Q: The target is the HTH La-type RNA-binding domain of LHP1 from Cryptococcus neoformans var. grubii serotype A: VPNLDPLRFYVLGQVEYYFSMQNLAMDFFLRQQMDSEGWIDIAMIASFNRIKSLTPETSIVRECMILSNYLEVREDKVRLSGAESHRWVLP

The starting binder is a nanobody, numbered sequentially along its chain: DVQLVESGGGLVQPGGSLRLSCAASGFTLSDYAMGWFRQAPGKEREFIGAILWSGSLTYYADSEQGRFTISRDNSKNTLYLQMNSLRPEDTAVYYCAKPGGPVYDYEDEDDYDYWGQGTLVTVSS

This is the structural model for those sequences.
Amino acid sequence: VPNLDPLRFYVLGQVEYYFSMQNLAMDFFLRQQMDSEGWIDIAMIASFNRIKSLTPETSIVRECMILSNYLEVREDKVRLSGAESHRWVLP
Amino acid sequence: DVQLVESGGGLVQPGGSLRLSCAASGFTLSDYAMGWFRQAPGKEREFIGAILWSGSLTYYADSEQGRFTISRDNSKNTLYLQMNSLRPEDTAVYYCAKPGGPVYDYEDEDDYDYWGQGTLVTVSS
């Protein structure tokens, strides 16, 4: 059985990269998935090939997102927390 | 112009402690995952640990877990490595490193694009 600590580190690291300023400035596909309040379905994030290579379980991805100081999780959705939540929403 | 400058190295007796600093400029430290590595004379560079850009999690090489702690001070744009219970085999030049993009293997030095010049730690009686 894999050690969950390394798994959580790698999963959250990849998710936080997607939501980083350097990625979002160039990742129009991810920004297109945002609703008007900045929310994206966690299942959408969990379906990315790099995330699937780490875990098939959306519940693990959700649990990792909750550990982030920079992400907000509500129900089955995720967004950047606080002042950054609407910054990357497309018009 | 990304720049990393390590400091805090020196001579310490076995069992002692040191805190290393990595001052970052040209980027905001809290926007990137960061790693610590070391290189003993005649050896390959060895992974010590990493911290995510949010600061939510740290990850350490199996052999170093428990003795070393990575932290940072975002207000000073500085990364730290606290080293306790030092041993002669910890003698090495210590480096902090920044990736250029996503990291696929945090232990692989090739996933990091920017390196400091290092700070020497010598553990000797």
């Amino acid at each position: 059985v894999p050690n969950l600590d390394p798994l959580r580190f790698y999963v959250l690291g990849q998710v936080e990269y997607y939501f980083s300023m350097q990625n979002l400035a160039m990742d129009f596909f991810l920004r297109q998935q945002m609703d008007s309040e900045g929310w994206i379905d966690i299942a959408m994030i969990a379906s990315f090939n790099r995330i699937k290579s780490l875990t098939p379980e959306t519940s693990i991805v959700r649990e990792c997102m909750i550990l982030s100081n920079y992400l907000e999780v509500r129900e089955d959705k995720v967004r950047l927390s606080g002042a950054e939540s609407h910054r990357w929403v497309l018009p | 112009d990304v720049q990393l400058v390590e400091s805090g190295g020196g001579l310490v007796q076995p069992g002692g402690s040191l805190r290393l600093s990595c001052a970052a400029s040209g980027f905001t430290l809290s926007d990137y995952a960061m790693g610590w590595f070391r290189q003993a004379p005649g050896k390959e560079r060895e992974f010590i640990g990493a911290i995510l850009w949010s600061g939510s999690l740290t990850y350490y090489a199996d052999s170093e877990q428990g003795r070393f702690t990575i932290s940072r001070d975002n207000s000073k744009n500085t990364l730290y490595l606290q080293m306790n219970s030092l041993r002669p085999e910890d003698t090495a030049v210590y480096y902090c490193a920044k990736p250029g993009g996503p990291v696929y293997d945090y232990e692989d030095e090739d996933d990091y694009d920017y390196w400091g010049q290092g700070t020497l730690v010598t553990v000797s009686s």

A: Every structure and binding outcome here is computed, and none is measured.

Q: If the starting binder acquires W53R, which way does binding move?

A: Sharply upward, in the prediction, so this becomes the parent for further replacements. The CDR2 tryptophan lies against target E16, S20 and Y70. Arginine still meets E16 and Y70 and adds a hydrogen bond to the E16 backbone. Nearby, binder S30 and S54 gain hydrogen bonds to target Y70 and S68, respectively. A flexible hydrogen-bond donor seems to suit this polar patch.

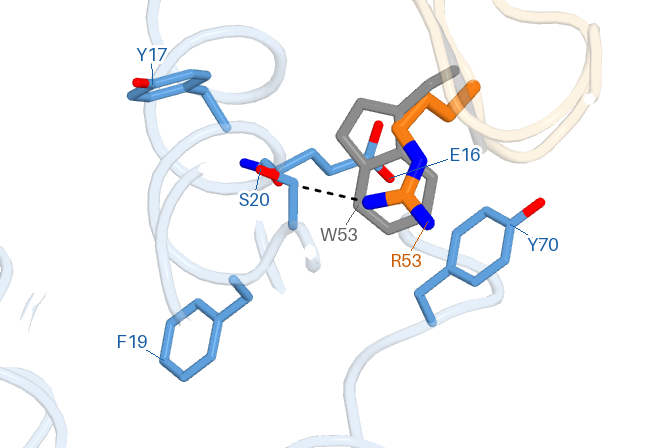
W53R beside target E16, S20 and Y70, with the old side chain gray, the new one orange and target residues blue. Each close-up shows one of several predicted models, with close polar atoms joined by dashes; a bond that most other predictions lack is treated as absent in the text.

Q: Does the variant with L57G and Y59E weaken or strengthen the association?

A: It probably weakens the modelled association, so the parent stays. In CDR2, L57 rests on target L4, which glycine only grazes. Binder Y59 covers target P6, F9 and Y10, while glutamate retains just F9. Both replacements withdraw nonpolar surface from a hydrophobic patch, so either could be responsible.

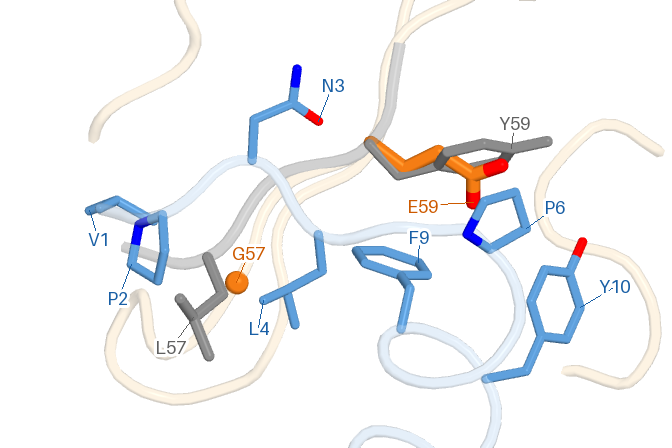
L57G and Y59E with target L4, P6, F9 and Y10.

Q: How does P102I rate as a modification to binding?

A: Harmful, by prediction, and it is dropped. Proline and isoleucine both lean on target Y17 from CDR3, but binder S30 loses its hydrogen bond to target Y70, and binder Y59 leaves target P6. Although other contacts form, the bulkier, branched residue may shift how the binder sits.

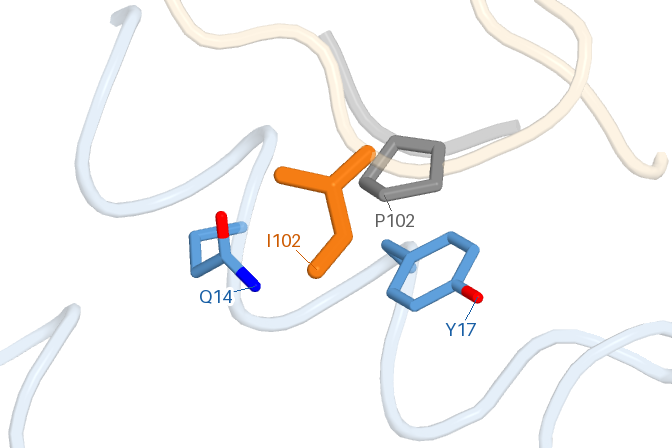
P102I with target Q14 and Y17.

Q: Do G100L and Y104D strengthen binding?

A: No, predicted binding gets slightly weaker, and neither is kept. In CDR3, position 100 hydrogen-bonds to target Q22 through its backbone with either residue. Aspartate at 104 keeps the backbone bond to target R50 and trades tyrosine's packing for a salt bridge. That looks favorable, so the contacts don't explain the decline.

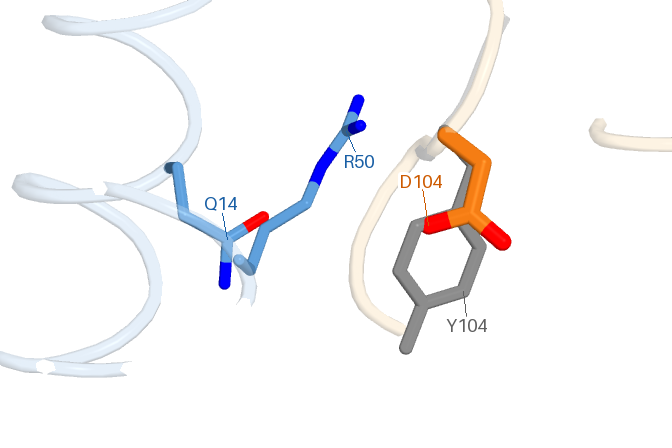
Y104D with target Q14 and R50.

Q: Do S30L and E107L raise binding?

A: They don't; they lower it in the prediction, leaving the parent unchanged. Leucine at CDR1 position 30 keeps the backbone bond to target Y70 and adds packing there, while CDR3 position 107 only skims target Y10 either way. Binder S54 loses its hold on target S68, which may outweigh the gains.

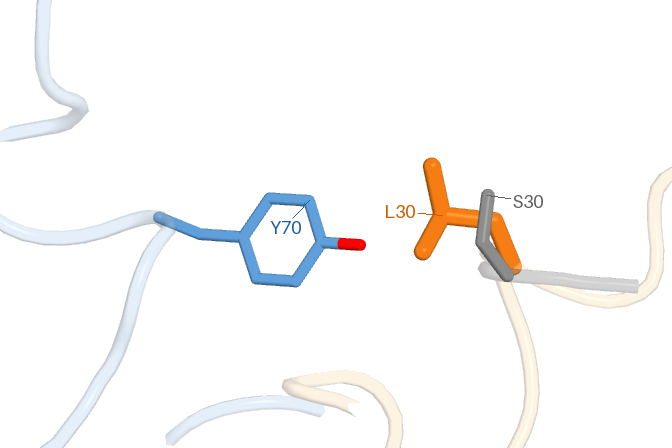
S30L with target Y70.

Q: Does the variant with R53A and Y106F enhance binding?

A: No, it reduces computed binding and is set aside. Alanine still reaches target Y70 but gives up arginine's contacts with target E16. In CDR3, phenylalanine reproduces tyrosine's contacts with target F9 and Y10. That points toward the lost arginine, though neither replacement is tested alone.

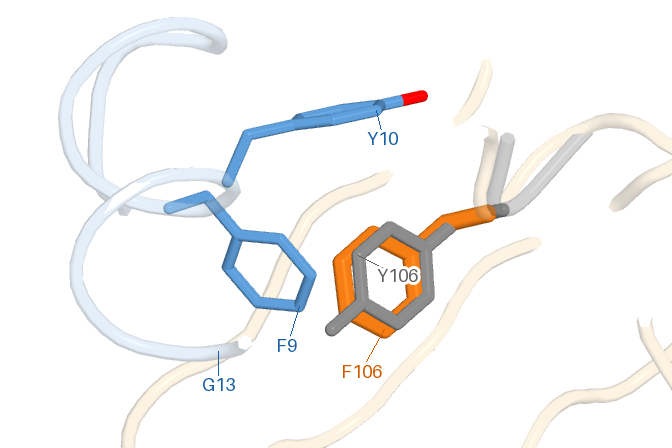
Y106F with target F9, Y10 and G13.

Q: Suppose the parent acquires Y104K. Where does binding go?

A: Downward, as modelled, so tyrosine stays. Lysine preserves the backbone hydrogen bond to target R50 but loses the ring's packing against it. It also brings a positive charge near that arginine, which is plausibly repulsive.

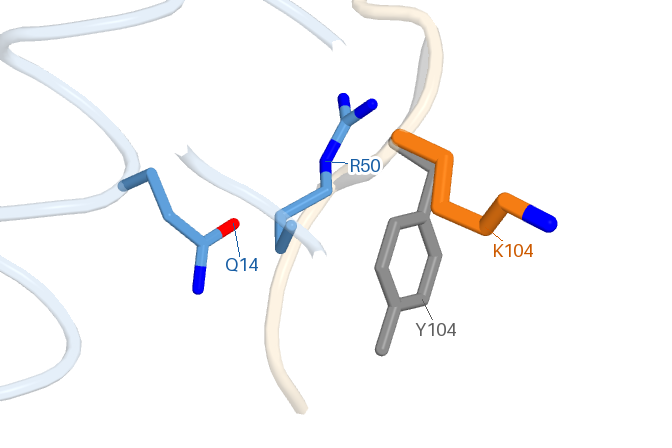
Y104K with target Q14 and R50.

Q: Do R53W and L57N weaken or strengthen the association?

A: They are predicted to weaken it, and the parent stands. Tryptophan lacks arginine's hydrogen bond to the target E16 backbone, and binder S30 lets go of target Y70. Asparagine exchanges leucine's contact with target L4 for one with L12, plus hydrogen bonds to the target backbone at V1 and L67. These new bonds apparently don't make up for the losses.

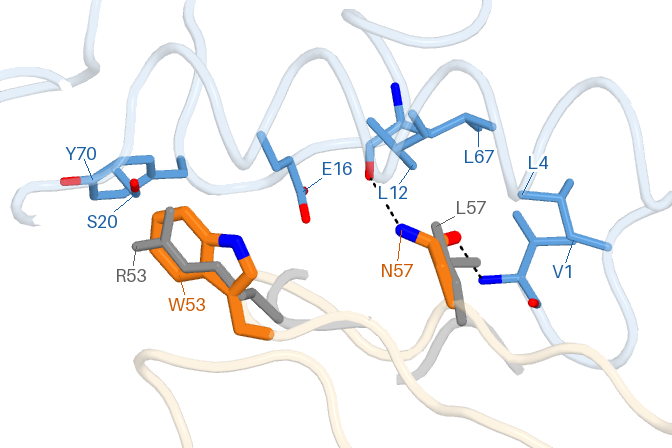
R53W and L57N with target V1, L12, E16, L67 and Y70.

Q: How do L52T and G101D rate together?

A: Beneficial, in the prediction, and they give a new parent. In CDR2, threonine keeps leucine's contacts with target F9 and L12 but releases G13. In CDR3, aspartate settles against target Y17, which glycine hardly reaches. Binder R53 also meets Y17, and binder Y32 gains a hydrogen bond to target Q22. Closer engagement there may explain the gain, but neither replacement can be credited separately.

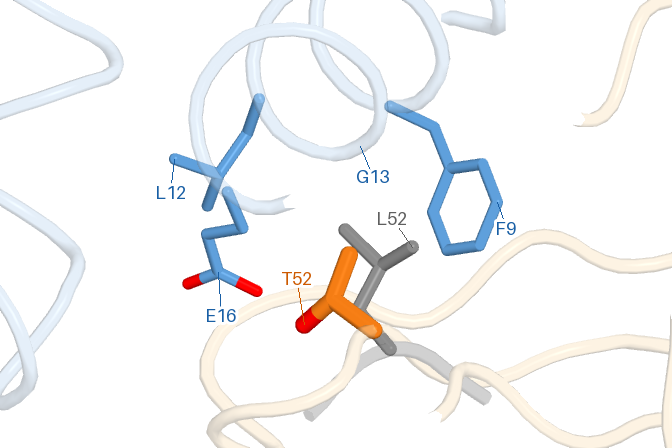
L52T with target F9, L12, G13 and E16.

Q: Do P99A and Y104E strengthen binding?

A: Yes, predicted binding strengthens, and both carry forward. CDR3 position 99 has no lasting target contact as proline or alanine, so any effect is presumably through loop shape. In this parent, Y104 only brushes target Y10 and R50, whereas glutamate hydrogen-bonds to R50 through its backbone. Its negative charge may help, although the earlier variant containing aspartate suggests that charge is no guarantee.

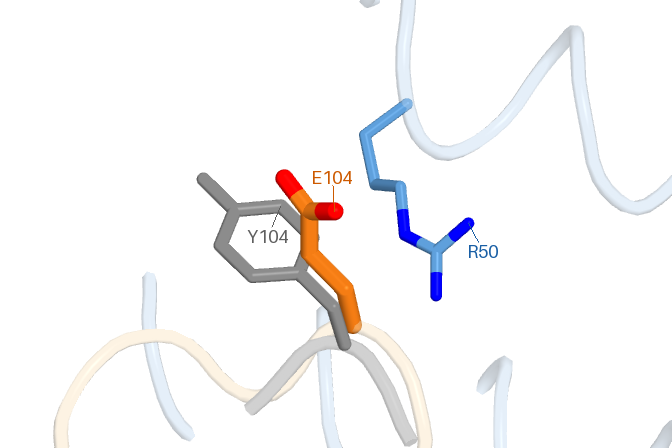
Y104E with target R50.

Q: On this parent, do R53W and L57N raise binding?

A: They don't; predicted binding falls steeply, and both are discarded. The parent's R53 engages target E16, Y17, S20 and Y70, while its L57 lies against target R8, F9, L12 and L67. The variant cannot be placed reliably, so its contacts are unknown. Both positions may now have more to lose than in the earlier trial.

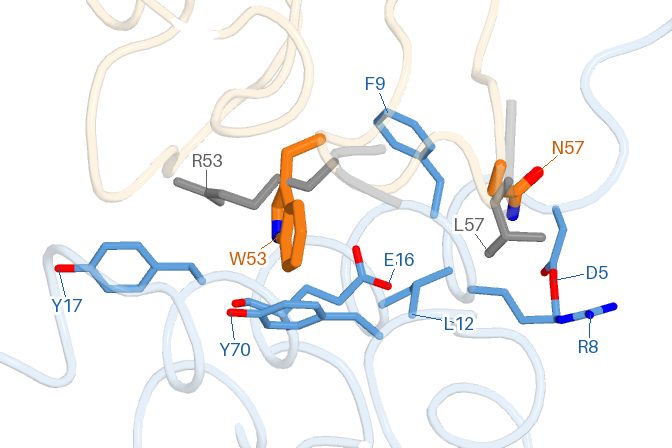
R53W and L57N with target R8, F9, L12, E16, Y17 and Y70.

Q: Does the variant with V103A and D105Y enhance binding?

A: No, it reduces modelled binding, so the parent remains. CDR3 position 103 is marginal to the interface with either residue. Binder D105, however, hydrogen-bonds to target Y10, which tyrosine merely brushes. Binder E107 picks up a bond to Y10, but binder Y59 loses contact with that ring. Disruption around it is a plausible cause.

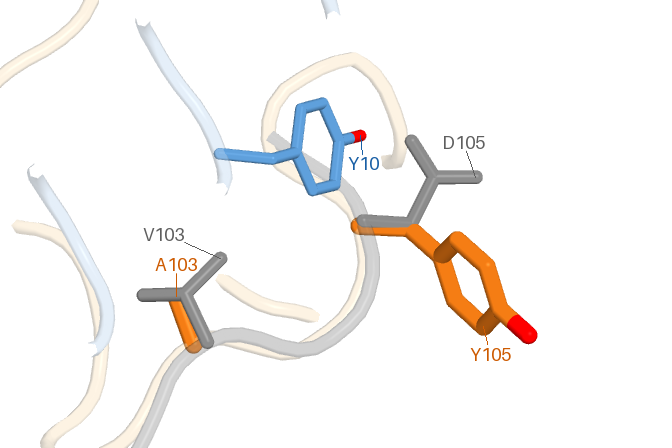
V103A and D105Y with target Y10.

Q: If the parent takes on P102G, which direction does binding move?

A: Slightly upward, by prediction, and glycine joins the parent. It surrenders most of proline's contact with target Y17, yet binder R53 gains a hydrogen bond to target Q22, and binder D101 also closes on Q22. A small, flexible residue may let its neighbors settle, consistent with the poorer result for isoleucine.

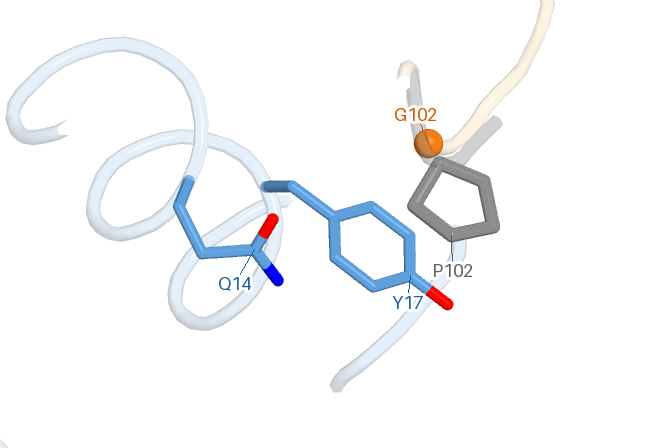
P102G with target Q14 and Y17.

Q: Do T52M and L57Q weaken or strengthen the association?

A: They greatly weaken the computed association, and neither is retained. Methionine reaches beyond threonine's contact with target F9 to L12 and E16, while binder R53 loses its backbone bond to E16. Glutamine keeps leucine's contacts with target L4, F9 and L67 but loses R8 and L12. Crowding at 52 and polarity at 57 could each contribute.

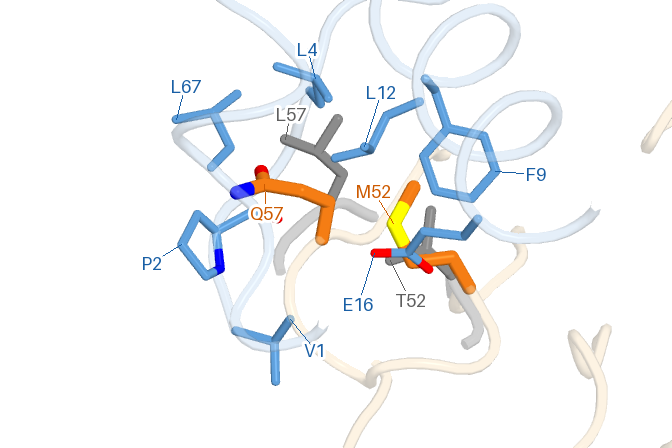
T52M and L57Q with target L4, F9, L12, E16 and L67.

Q: How do S54D and D101V rate as modifications?

A: Very harmful, according to the prediction, so the parent is kept. Its S54 hydrogen-bonds to target E16 through both backbone and side chain, and its D101 rests against target Y17 and Q22. The variant has no trustworthy placement to compare. Aspartate beside target E16 would be expected to repel, but valine's share is unknown.

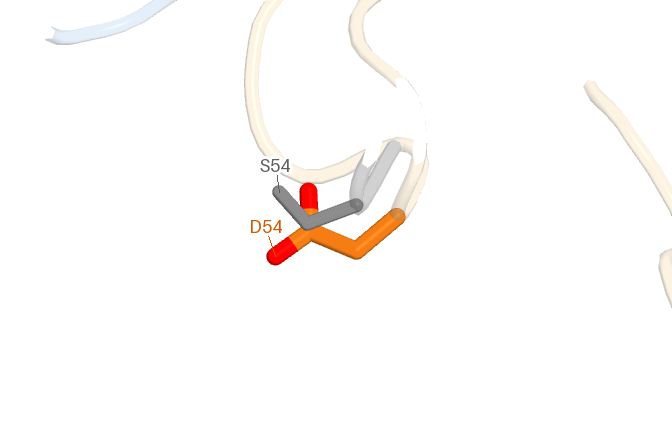
S54D, with the old binder laid onto the new pose and no target residue close enough to draw.

Q: Do S54V and T58I strengthen binding?

A: No, predicted binding gets far weaker, and both are dropped. Again the pose is too uncertain to read. Valine cannot supply serine's side-chain hydrogen bond to target E16, while binder T58, also in CDR2, has only glancing contact with target L4 and F9. Losing the serine is the likelier cause, though it isn't isolated.

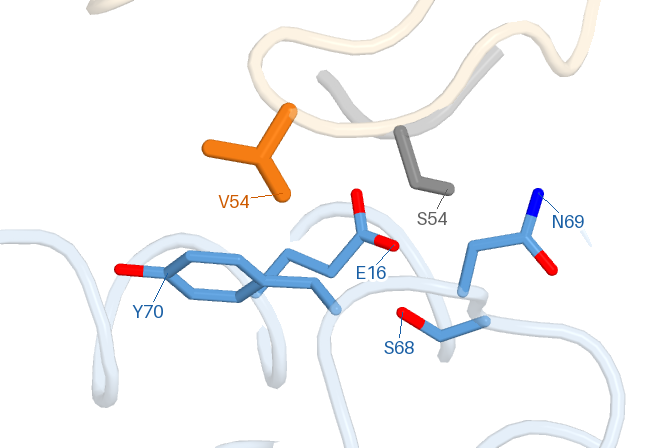
S54V with target E16, S68, N69 and Y70.

Q: Do V103P and E104Y raise binding?

A: They don't; they lower modelled binding substantially, and the parent holds. Proline makes a backbone hydrogen bond to target R50, which valine scarcely contacts, but tyrosine replaces glutamate's salt bridge to R50 with simple packing. Binder R53 also loses its bond to target Q22, and binder D101 leaves target Y17. The lost charge pair, a stiffer CDR3 or both may be responsible.

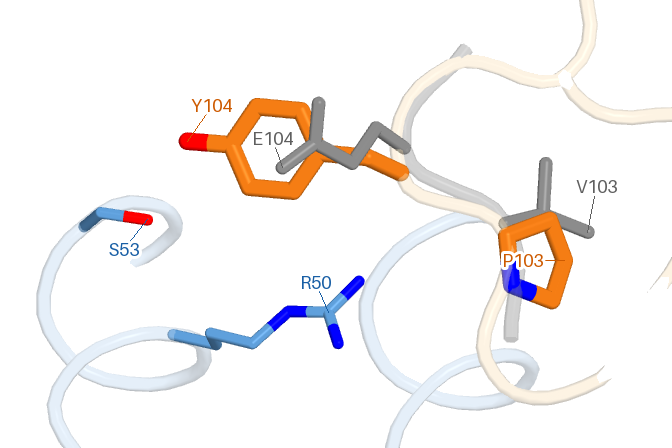
V103P and E104Y with target R50 and S53.

Q: Which design is best overall?

A: The one carrying L52T, W53R, P99A, G101D, P102G and Y104E. It has a confidently modelled interface and is predicted to bind far better than the start: DVQLVESGGGLVQPGGSLRLSCAASGFTLSDYAMGWFRQAPGKEREFIGAITRSGSLTYYADSEQGRFTISRDNSKNTLYLQMNSLRPEDTAVYYCAKAGDGVEDYEDEDDYDYWGQGTLVTVSS

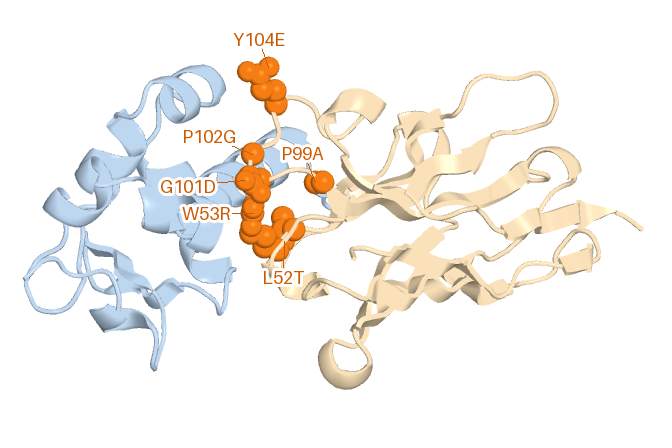
The final complex, with the target pale blue, the binder pale orange and side chains that differ from the start as orange spheres.

Q: What does this target want from a binder?

A: The predictions favor nonpolar cover for the target patch around F9, Y10 and L12, supplied by binder L57 and aromatic rings at 59 and 106, with binder D105 hydrogen-bonding to target Y10. Around target E16, Y17, Q22 and Y70, they favor hydrogen-bonding partners: arginine at binder 53, the clearest single gain, and a small hydroxyl at 54. Opposite target R50, they favor glutamate at binder 104. Support for that glutamate, and for binder T52, A99 and D101, comes only from paired replacements, while glycine at 102 helps slightly on its own.

They disfavor isoleucine at binder 102 and lysine at 104. With less certainty about individual causes, they also argue against a long side chain at 52, replacing R53 or S54, and trading the nonpolar surface at 57 and 59 for glycine or polar groups.